# Editing an antibody against ribonuclease P protein component 1

Our target was ribonuclease P protein component 1 from Nitrososphaerota: MTSPENVLVHEIIGLDAKIVESTDPTLEGVSGSIVFETKNMISIRSDLDSSVKQIAKRAAKKIEIKTHFGVCFISGSSLIGRPEDRISRLNN

We started from this antibody Fv, numbered sequentially along its heavy (H:) and light (L:) chains: VH: QVQLVQSGAEVKKPGASVKVSCKASGYTFTDLVIHWVRQAPGQGLEWIGEFFIRFDSTNYNEKFKSKATMTVDTSTNTAYMELSSLRSEDTAVYYCASNDLDDDGLALDYWGQGTLVTVSS VL: DIQMTQSPSSLSASVGDRVTITCSASSSVADLYWYQQKPGKAPKLLIYDDSNLASGVPSRFSGSGSGTDYTFTISSLQPEDIATYYCQQGNSSPPTFGQGTKVEIK

A model of the two together, with the target as the first chain:
């Protein structure tokens, strides 16, 4: 189960997310479920119209992620990489 | 390597419609994002829309929502764009292009050869 | 949508000249791409991730910049470089392009 304490080391596909802050104001407020993830990108299916938007993790300064056990706020840069690669980076 | 091969040039009268095809090969079709881009004579690139094949999801440039309809046929690995109610200002070269969902980034690495659609009375 | 503005819209230069094209974004972009489109041909990716050359692209082409301001340079213009050049932002789908810069030989 994904929680605020372990989100960086788990798959985030299926979790609800919202872009809270971005250097690109057109991304702020984008929200929905995470449907896909690569090293540098996340794809969010919008709550508003069900369209899928592919977003660079580096463009998101603050992301709200709803986990089963609470809400957390993380930077897109801390999400760079796949979960297994993030685990390696955290142990360093 | 992804290869995108488009249907041939079309000449149409105002009011008609046209359907341009884009056959993909060299990669798993459902992992592509297919984009359509037009270029009127002497003009720049104008994005029409994208089809995320894996998610069966489309996004249209608002300017083209009533003009263009994008579809795919996964049995033939072919994307289609239909333009309706053609007018002379729709005369342009229409390109399909792709980025691959598993590639990390938004660069359009692969482009079709373009399809010239000419609308004249 | 992020607006991408290129400058100049066209230029004419001699073979061997250094050519510089700028691309300004309405807000900060994560990555920037550059395309070359020769007359009658589809666009071709030249530069990805701001400054990395795509496979097979000559070293006279380069890109630099960050944030909102990006520069594309041809260090020594060649006759085969006659083309229109476009920038593209890499923040999110859908892609948005600059309006293009047409490069000609004097």
């Amino acid at each position: 189960m994904t929680s605020p304490e372990n989100v960086l080391v788990h798959e985030i596909i299926g979790l609800d997310a919202k872009i809270v802050e971005s250097t690109d104001p057109t991304l702020e407020g984008v929200s929905g479920s995470i449907v896909f993830e690569t090293k540098n990108m996340i794809s969010i299916r919008s709550d508003l119209d069900s369209s899928v938007k592919q977003i660079a993790k580096r463009a998101a300064k603050k992301i709200e992620i709803k986990t089963h056990f609470g809400v957390c706020f993380i930077s897109g840069s801390s999400l760079i990489g796949r979960p297994e690669d993030r685990i390696s980076r955290l142990n360093n | 390597q992804v290869q995108l091969v488009q249907s041939g040039a079309e000449v149409k009268k105002p009011g008609a419609s046209v359907k341009v095809s884009c056959k993909a090969s060299g990669y798993t079709f459902t992992d592509l994002v297919i984009h359509w881009v037009r270029q009127a004579p002497g003009q720049g690139l104008e994005w029409i829309g994208e089809f995320f094949i894996r998610f069966d999801s489309t996004n249209y440039n608002e300017k083209f929502k009533s003009k263009a309809t994008m579809t795919v046929d996964t049995s033939t690995n072919t994307a289609y764009m239909e333009l309706s109610s053609l007018r002379s200002e729709d005369t342009a070269v229409y390109y399909c292009a792709s980025n691959d969902l598993d590639d990390d980034g938004l660069a359009l690495d692969y482009w079709g050869q373009g399809t010239l659609v000419t609308v004249s009375s | 949508d992020i607006q991408m503005t290129q400058s100049p819209s066209s230029l004419s230069a001699s073979v061997g000249d250094r050519v510089t094209i700028t691309c300004s974004a309405s807000s900060s972009v994560a990555d920037l791409y550059w395309y070359q489109q020769k007359p009658g041909k589809a666009p071709k990716l030249l530069i990805y991730d701001d400054s990395n050359l795509a496979s097979g692209v000559p070293s006279r082409f380069s890109g630099s910049g960050s944030g909102t301001d990006y520069t594309f340079t041809i260090s020594s213009l060649q006759p085969e470089d006659i083309a229109t050049y476009y920038c593209q932002q890499g923040n999110s789908s859908p892609p948005t392009f600059g309006q293009g810069t047409k490069v000609e030989i004097k």

Every structure and outcome here was a computed prediction, not a laboratory measurement.

## Candidate 1

We began with N to K at position H:99 and P to L at L:94, whose original residues grazed target Q54 and K53, respectively. Our model suggested enhanced recognition, so this became our reference, the design we built on. H:K99 hydrogen-bonded to Q54, while L:L94 still only grazed K53. Lysine's reach may have helped, but neither edit was tested alone.

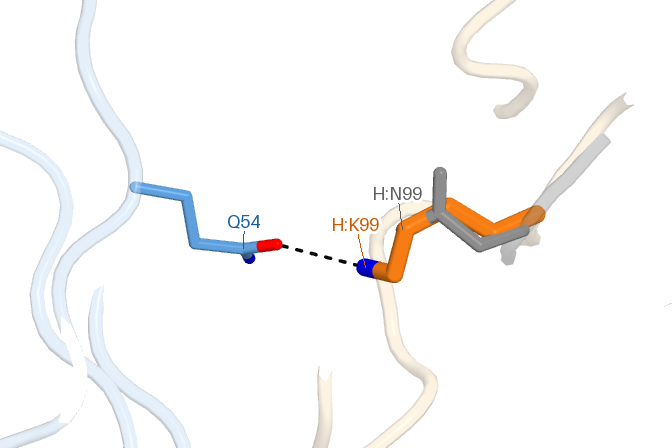
Here is N to K at H:99, with the old side chain gray, the new one orange and target Q54 blue. Here and below, any dashes link polar atoms that lie close in one sampled model; the text goes by what most predictions agree on, which may be fewer bonds.

## Candidate 2

Next came G to P at L:90, which brushed target A56, and S to E at L:93, which paired backbones with Q54. Predicted binding weakened, so we kept the reference. L:E93 formed a salt bridge with K53, but backbone bonds to Q54 and, from L:N91, to A56 disappeared, probably a poor trade.

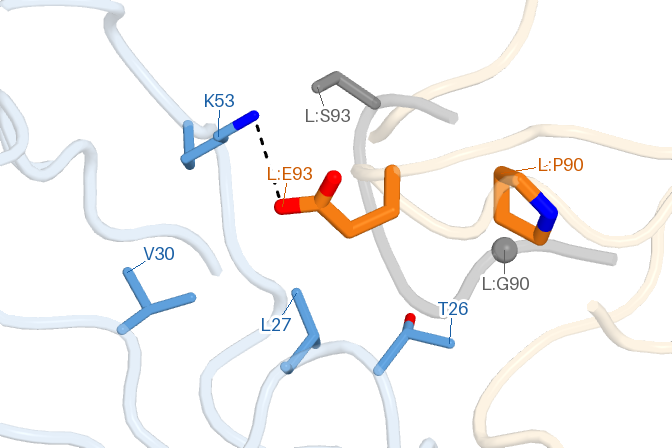
G to P at L:90 and S to E at L:93 appear with target T26 and K53, the old binder overlaid on the new pose.

## Candidate 3

Consider F to Y at H:52, which lay against target V52 and Q54, with S to N at H:57, which hydrogen-bonded to V52's backbone. Modelled affinity fell sharply. H:Y52 bonded to S43 and H:N57 to the S50 and V52 backbones, but H:F55 lost its backbone bond to R45. Perhaps the larger residues strained the loop's fit.

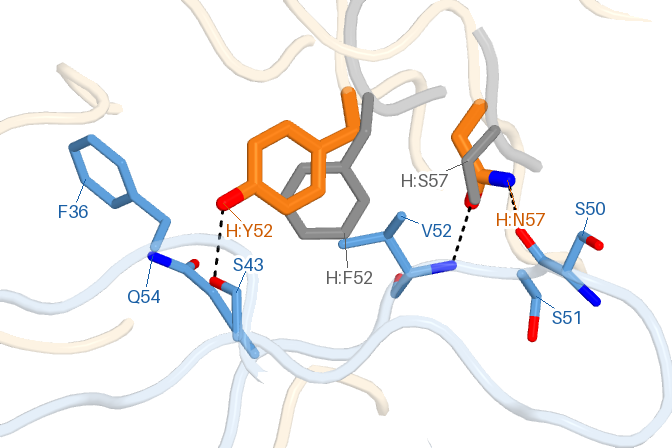
F to Y at H:52 and S to N at H:57 appear with target S43, S50 and V52.

## Candidate 4

We tried S to H at H:57 and S to P at L:93, replacing serines bonded to the backbones of target V52 and Q54, respectively. Predicted binding deteriorated greatly. Both bonds vanished and the pose shifted. Histidine's bulk and proline's missing backbone NH were both plausible causes.

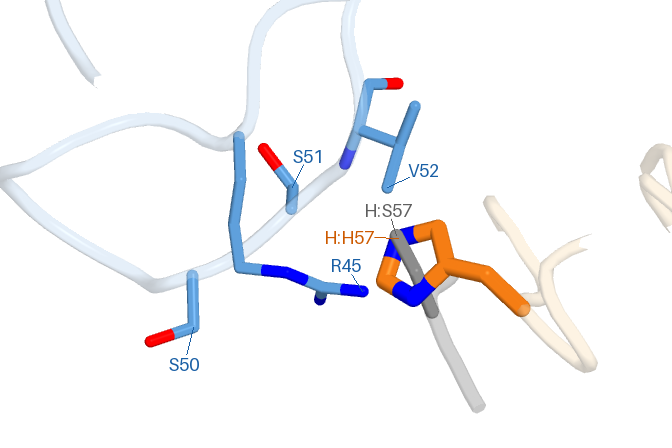
S to H at H:57 appears beside target S51 and V52.

## Candidate 5

F to L at H:55 replaced a ring resting on target V35, F36 and V52. The prediction was a poorer binder than the reference. Leucine kept both valines but missed F36, suggesting that this hydrophobic patch preferred the broader ring.

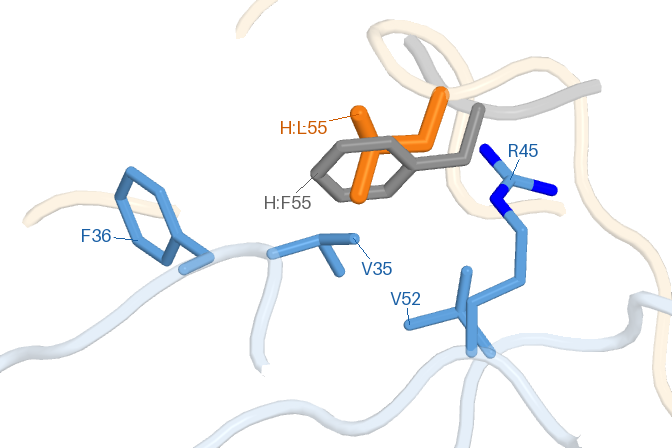
Target V35, F36 and V52 frame F to L at H:55.

## Candidate 6

We paired D to E at H:103, which skimmed target T38, with S to Y at L:28, which contacted T23. Our model suggested little change in recognition, and the reference stayed. H:E103 remained peripheral, and L:Y28 touched T23 without serine's backbone bond. Both sites apparently had room to spare.

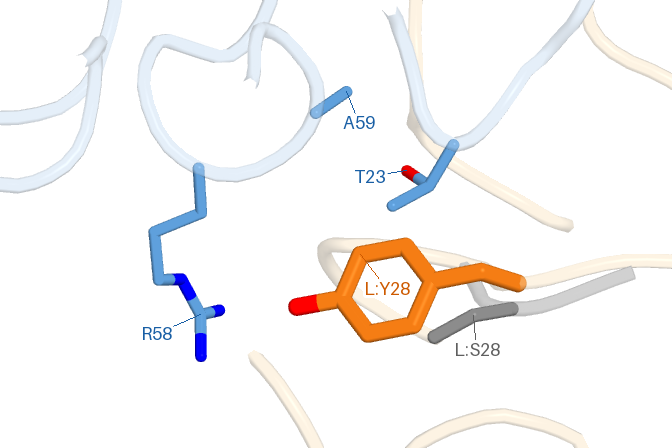
S to Y at L:28 appears beside target T23.

## Candidate 7

D to E at H:102 lengthened a residue that hardly reached target F36 and T38. Computed binding was essentially no different. Glutamate settled against F36, but an acid probably gained little from an aromatic neighbor.

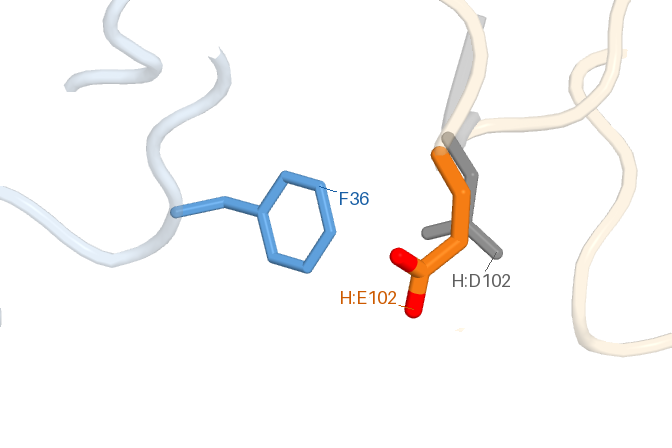
Here is D to E at H:102, near target F36.

## Candidate 8

Now take R to E at H:54, which grazed target F36, with L to F at H:106, which contacted M41 and Q54. Modelled affinity stayed about where it was. H:E54 made no lasting contact, while H:F106 additionally reached I55 and A56. The contacts did not explain why broader packing brought no gain.

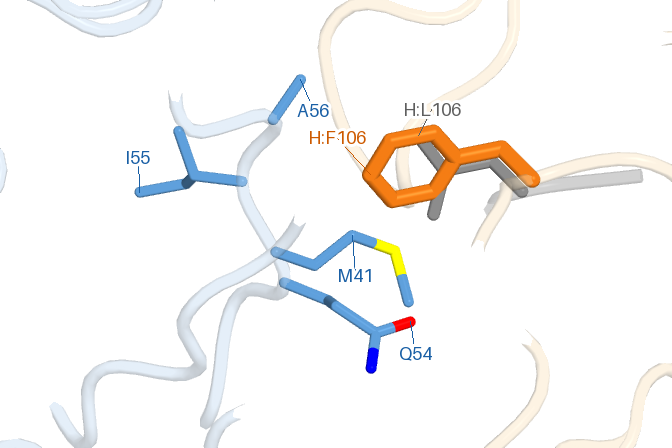
L to F at H:106 appears with target M41, Q54, I55 and A56.

## Candidate 9

D to P at H:102 came with L to I at L:94; the former had brushed target F36 and T38, the latter K53. Predicted binding held roughly steady. Proline kept those faint contacts and isoleucine had no steady partner, so presumably little was at stake.

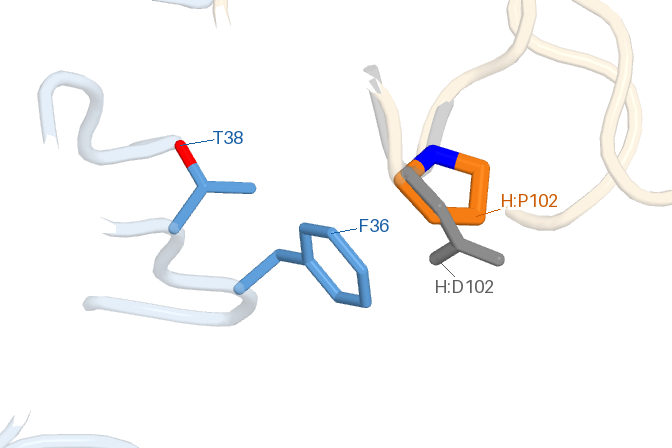
D to P at H:102 appears near target F36 and T38.

## Candidate 10

We changed S to N at L:92, which touched target L27, and S to T at L:93, Q54's backbone partner. This was predicted to bind less well than the reference. Both new residues touched L27, and L:N92's backbone bonded to D24, but the backbone pairings with Q54 and A56 broke. As in candidate 2, that loss was a likely cause.

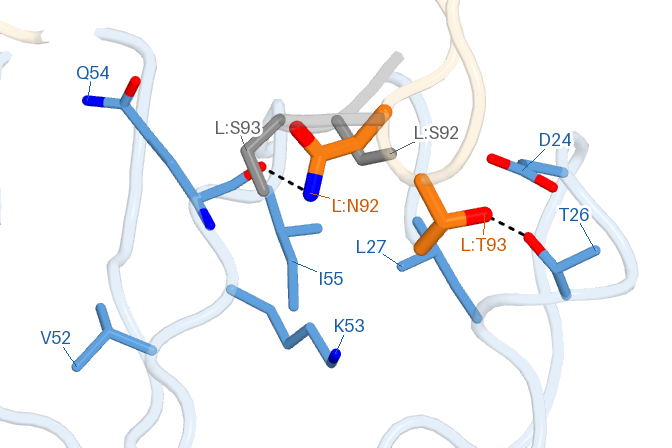
S to N at L:92 and S to T at L:93 appear with target D24, L27 and Q54.

## Candidate 11

L to V at H:101 shortened a side chain lying against target F36. Our model suggested recognition was largely unaffected. Valine still reached F36, which apparently sufficed. Notice that H:K99 lost its Q54 bond without evident cost.

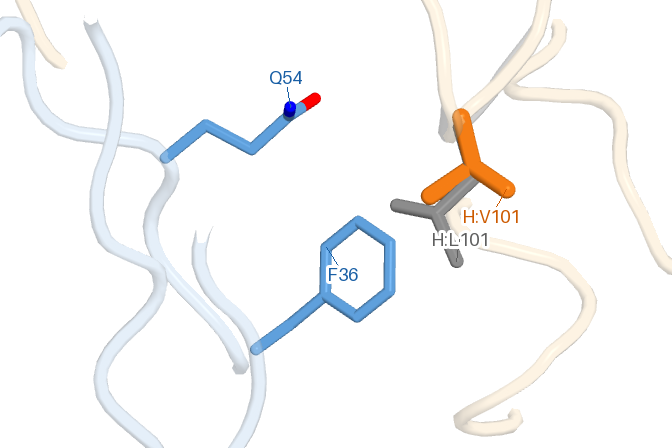
Here is L to V at H:101, with target F36 and Q54.

## Candidate 12

We made D to E edits at H:102, which skimmed target F36 and T38, and H:104, which hydrogen-bonded to T38 and N40. Binding was computed to be much the same. H:E102 touched F36, while H:E104 bonded to T38 and the K39 and N40 backbones. That target loop seemed to accept either acid.

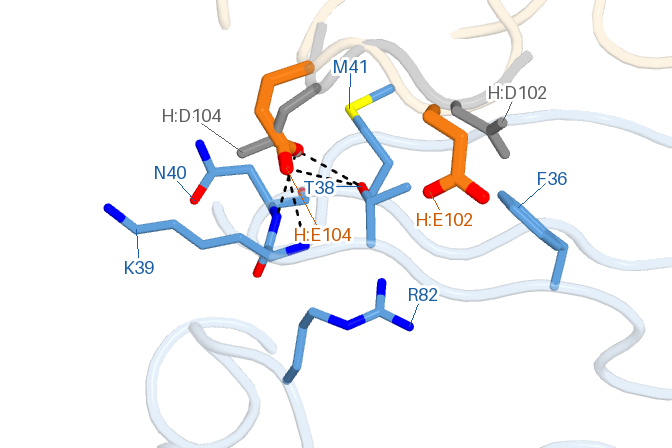
D to E at H:102 and H:104 appears with target F36, T38, K39 and N40.

## Candidate 13

N to K at H:59 replaced an amide bonded to target S51 and the V52 backbone. The model put affinity far below the reference. Lysine found no stable partner, the pose moved, and H:D104 lost some loop contacts. A long cation probably could not reproduce the compact amide's hydrogen bonding.

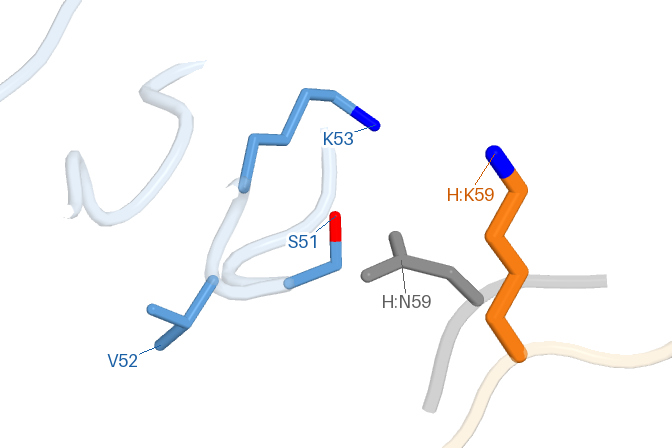
N to K at H:59 appears beside target S51, V52 and K53.

## Candidate 14

Next were L to E at H:106, which rested on target M41 and Q54, and A to L at L:30, which grazed A56, R58 and A59. Predicted binding deteriorated. L:L30 pressed against R58 and A59, but H:E106 scarcely reached its partners, and L:N91 lost its D24 bond. Charge beside methionine or crowding in the light chain could have been responsible.

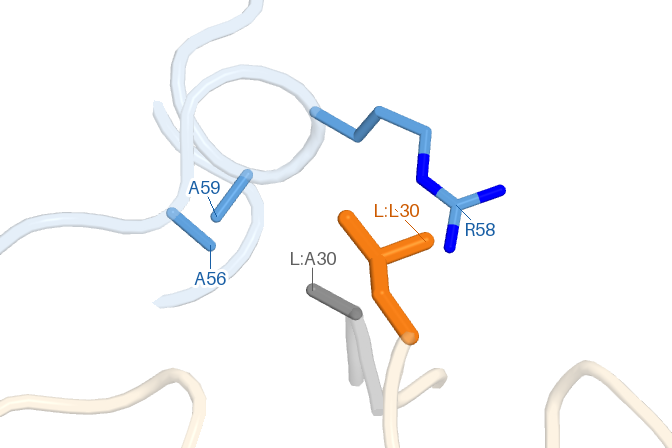
A to L at L:30 appears with target A56, R58 and A59.

## Candidate 15

F to I at H:52 removed the ring lying against target V52 and Q54. The prediction was a better binder, which became our reference. Isoleucine kept both contacts, H:N59 bonded to K53 and L:S92 reached I55, although H:K99 released Q54. The smaller hydrophobe may have let its neighbors settle along the target strand.

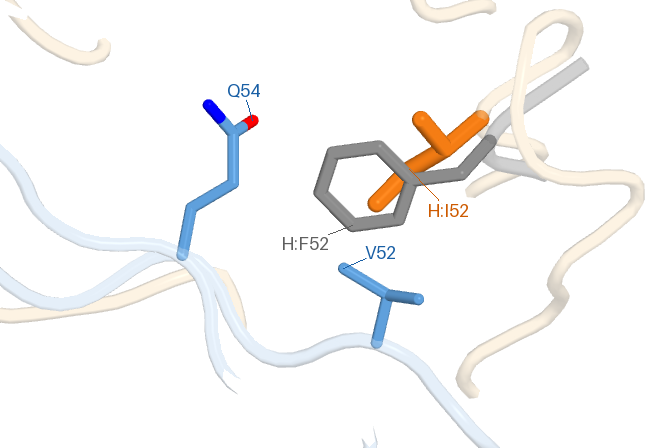
Here is F to I at H:52, beside target V52 and Q54.

## Candidate 16

We then combined L to F at H:101, which contacted target F36, with G to N at H:105, which brushed M41. Our model suggested enhanced recognition, and both edits entered the reference. H:F101 spanned F36 and Q54 and bonded to Q54 through its backbone, while H:F55 traded packing against F36 for R45. H:N105 remained marginal, making phenylalanine the likelier, though unproven, contributor.

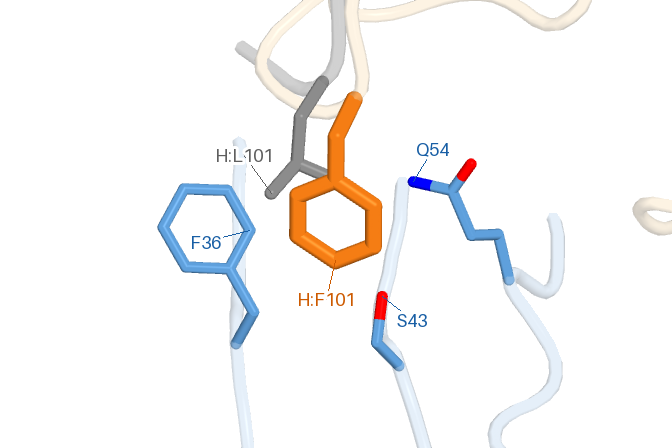
L to F at H:101 appears with target F36, S43 and Q54.

## Candidate 17

We revisited S to N at H:57, bonded to target V52's backbone, and A to L at L:30, now resting on R58 and A59. Predicted binding became much weaker. Both kept those contacts and H:N57 added S51, but contacts elsewhere with R45, D24 and T23 were lost. Extra bulk at either site may have displaced its neighbors.

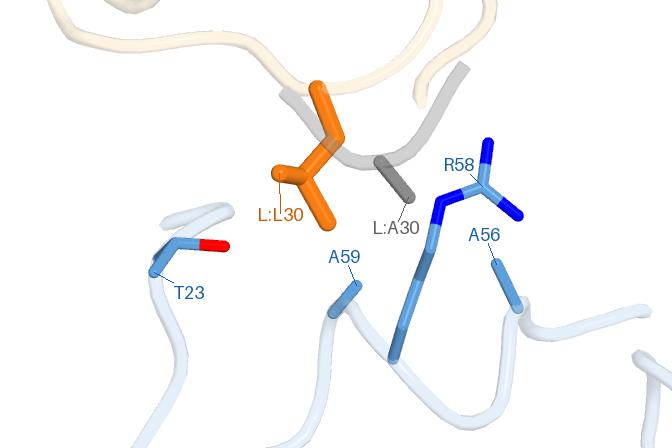
A to L at L:30 appears with target T23, R58 and A59.

## What the target wanted

Our best design was candidate 16, predicted to bind far better than the start: VH: QVQLVQSGAEVKKPGASVKVSCKASGYTFTDLVIHWVRQAPGQGLEWIGEFIIRFDSTNYNEKFKSKATMTVDTSTNTAYMELSSLRSEDTAVYYCASKDFDDDNLALDYWGQGTLVTVSS VL: DIQMTQSPSSLSASVGDRVTITCSASSSVADLYWYQQKPGKAPKLLIYDDSNLASGVPSRFSGSGSGTDYTFTISSLQPEDIATYYCQQGNSSLPTFGQGTKVEIK

It carried F to I at H:52, N to K at H:99, L to F at H:101, G to N at H:105 and P to L at L:94.

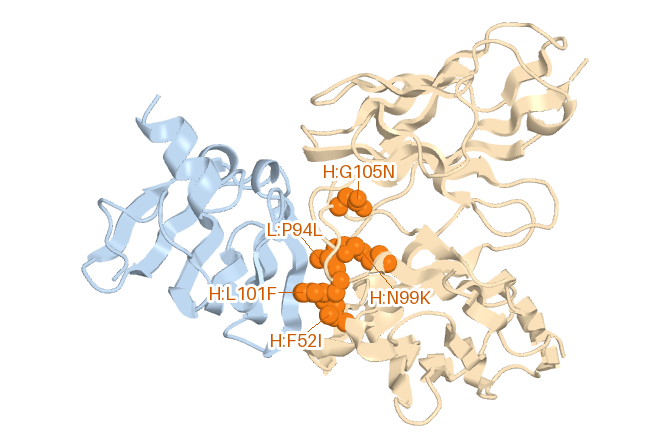
The final complex shows the target in pale blue, the binder in pale orange and the changed side chains as orange spheres.

So what did the predictions favor? First, hydrogen bonds to the target's backbone from V52 to A56, supplied by compact polar residues: H:S57, H:N59, L:N91 and L:S93. Second, hydrophobes of suitable size: isoleucine at H:52 against V52, phenylalanines at H:55 and H:101 over V35 and F36, and leucine or phenylalanine at H:106 beside M41. Around these, the best design kept an acid at H:104 for the T38 to N40 loop, and a salt bridge from the never-edited L:D31 to R58.

The predictions argued against lysine at H:59 and leucine at H:55. Candidates that enlarged H:57 or L:30, replaced L:S93 or put an acid at H:106 also suffered, though always with a second edit present. New contacts did not make up for breaking the bonds to that target strand's backbone.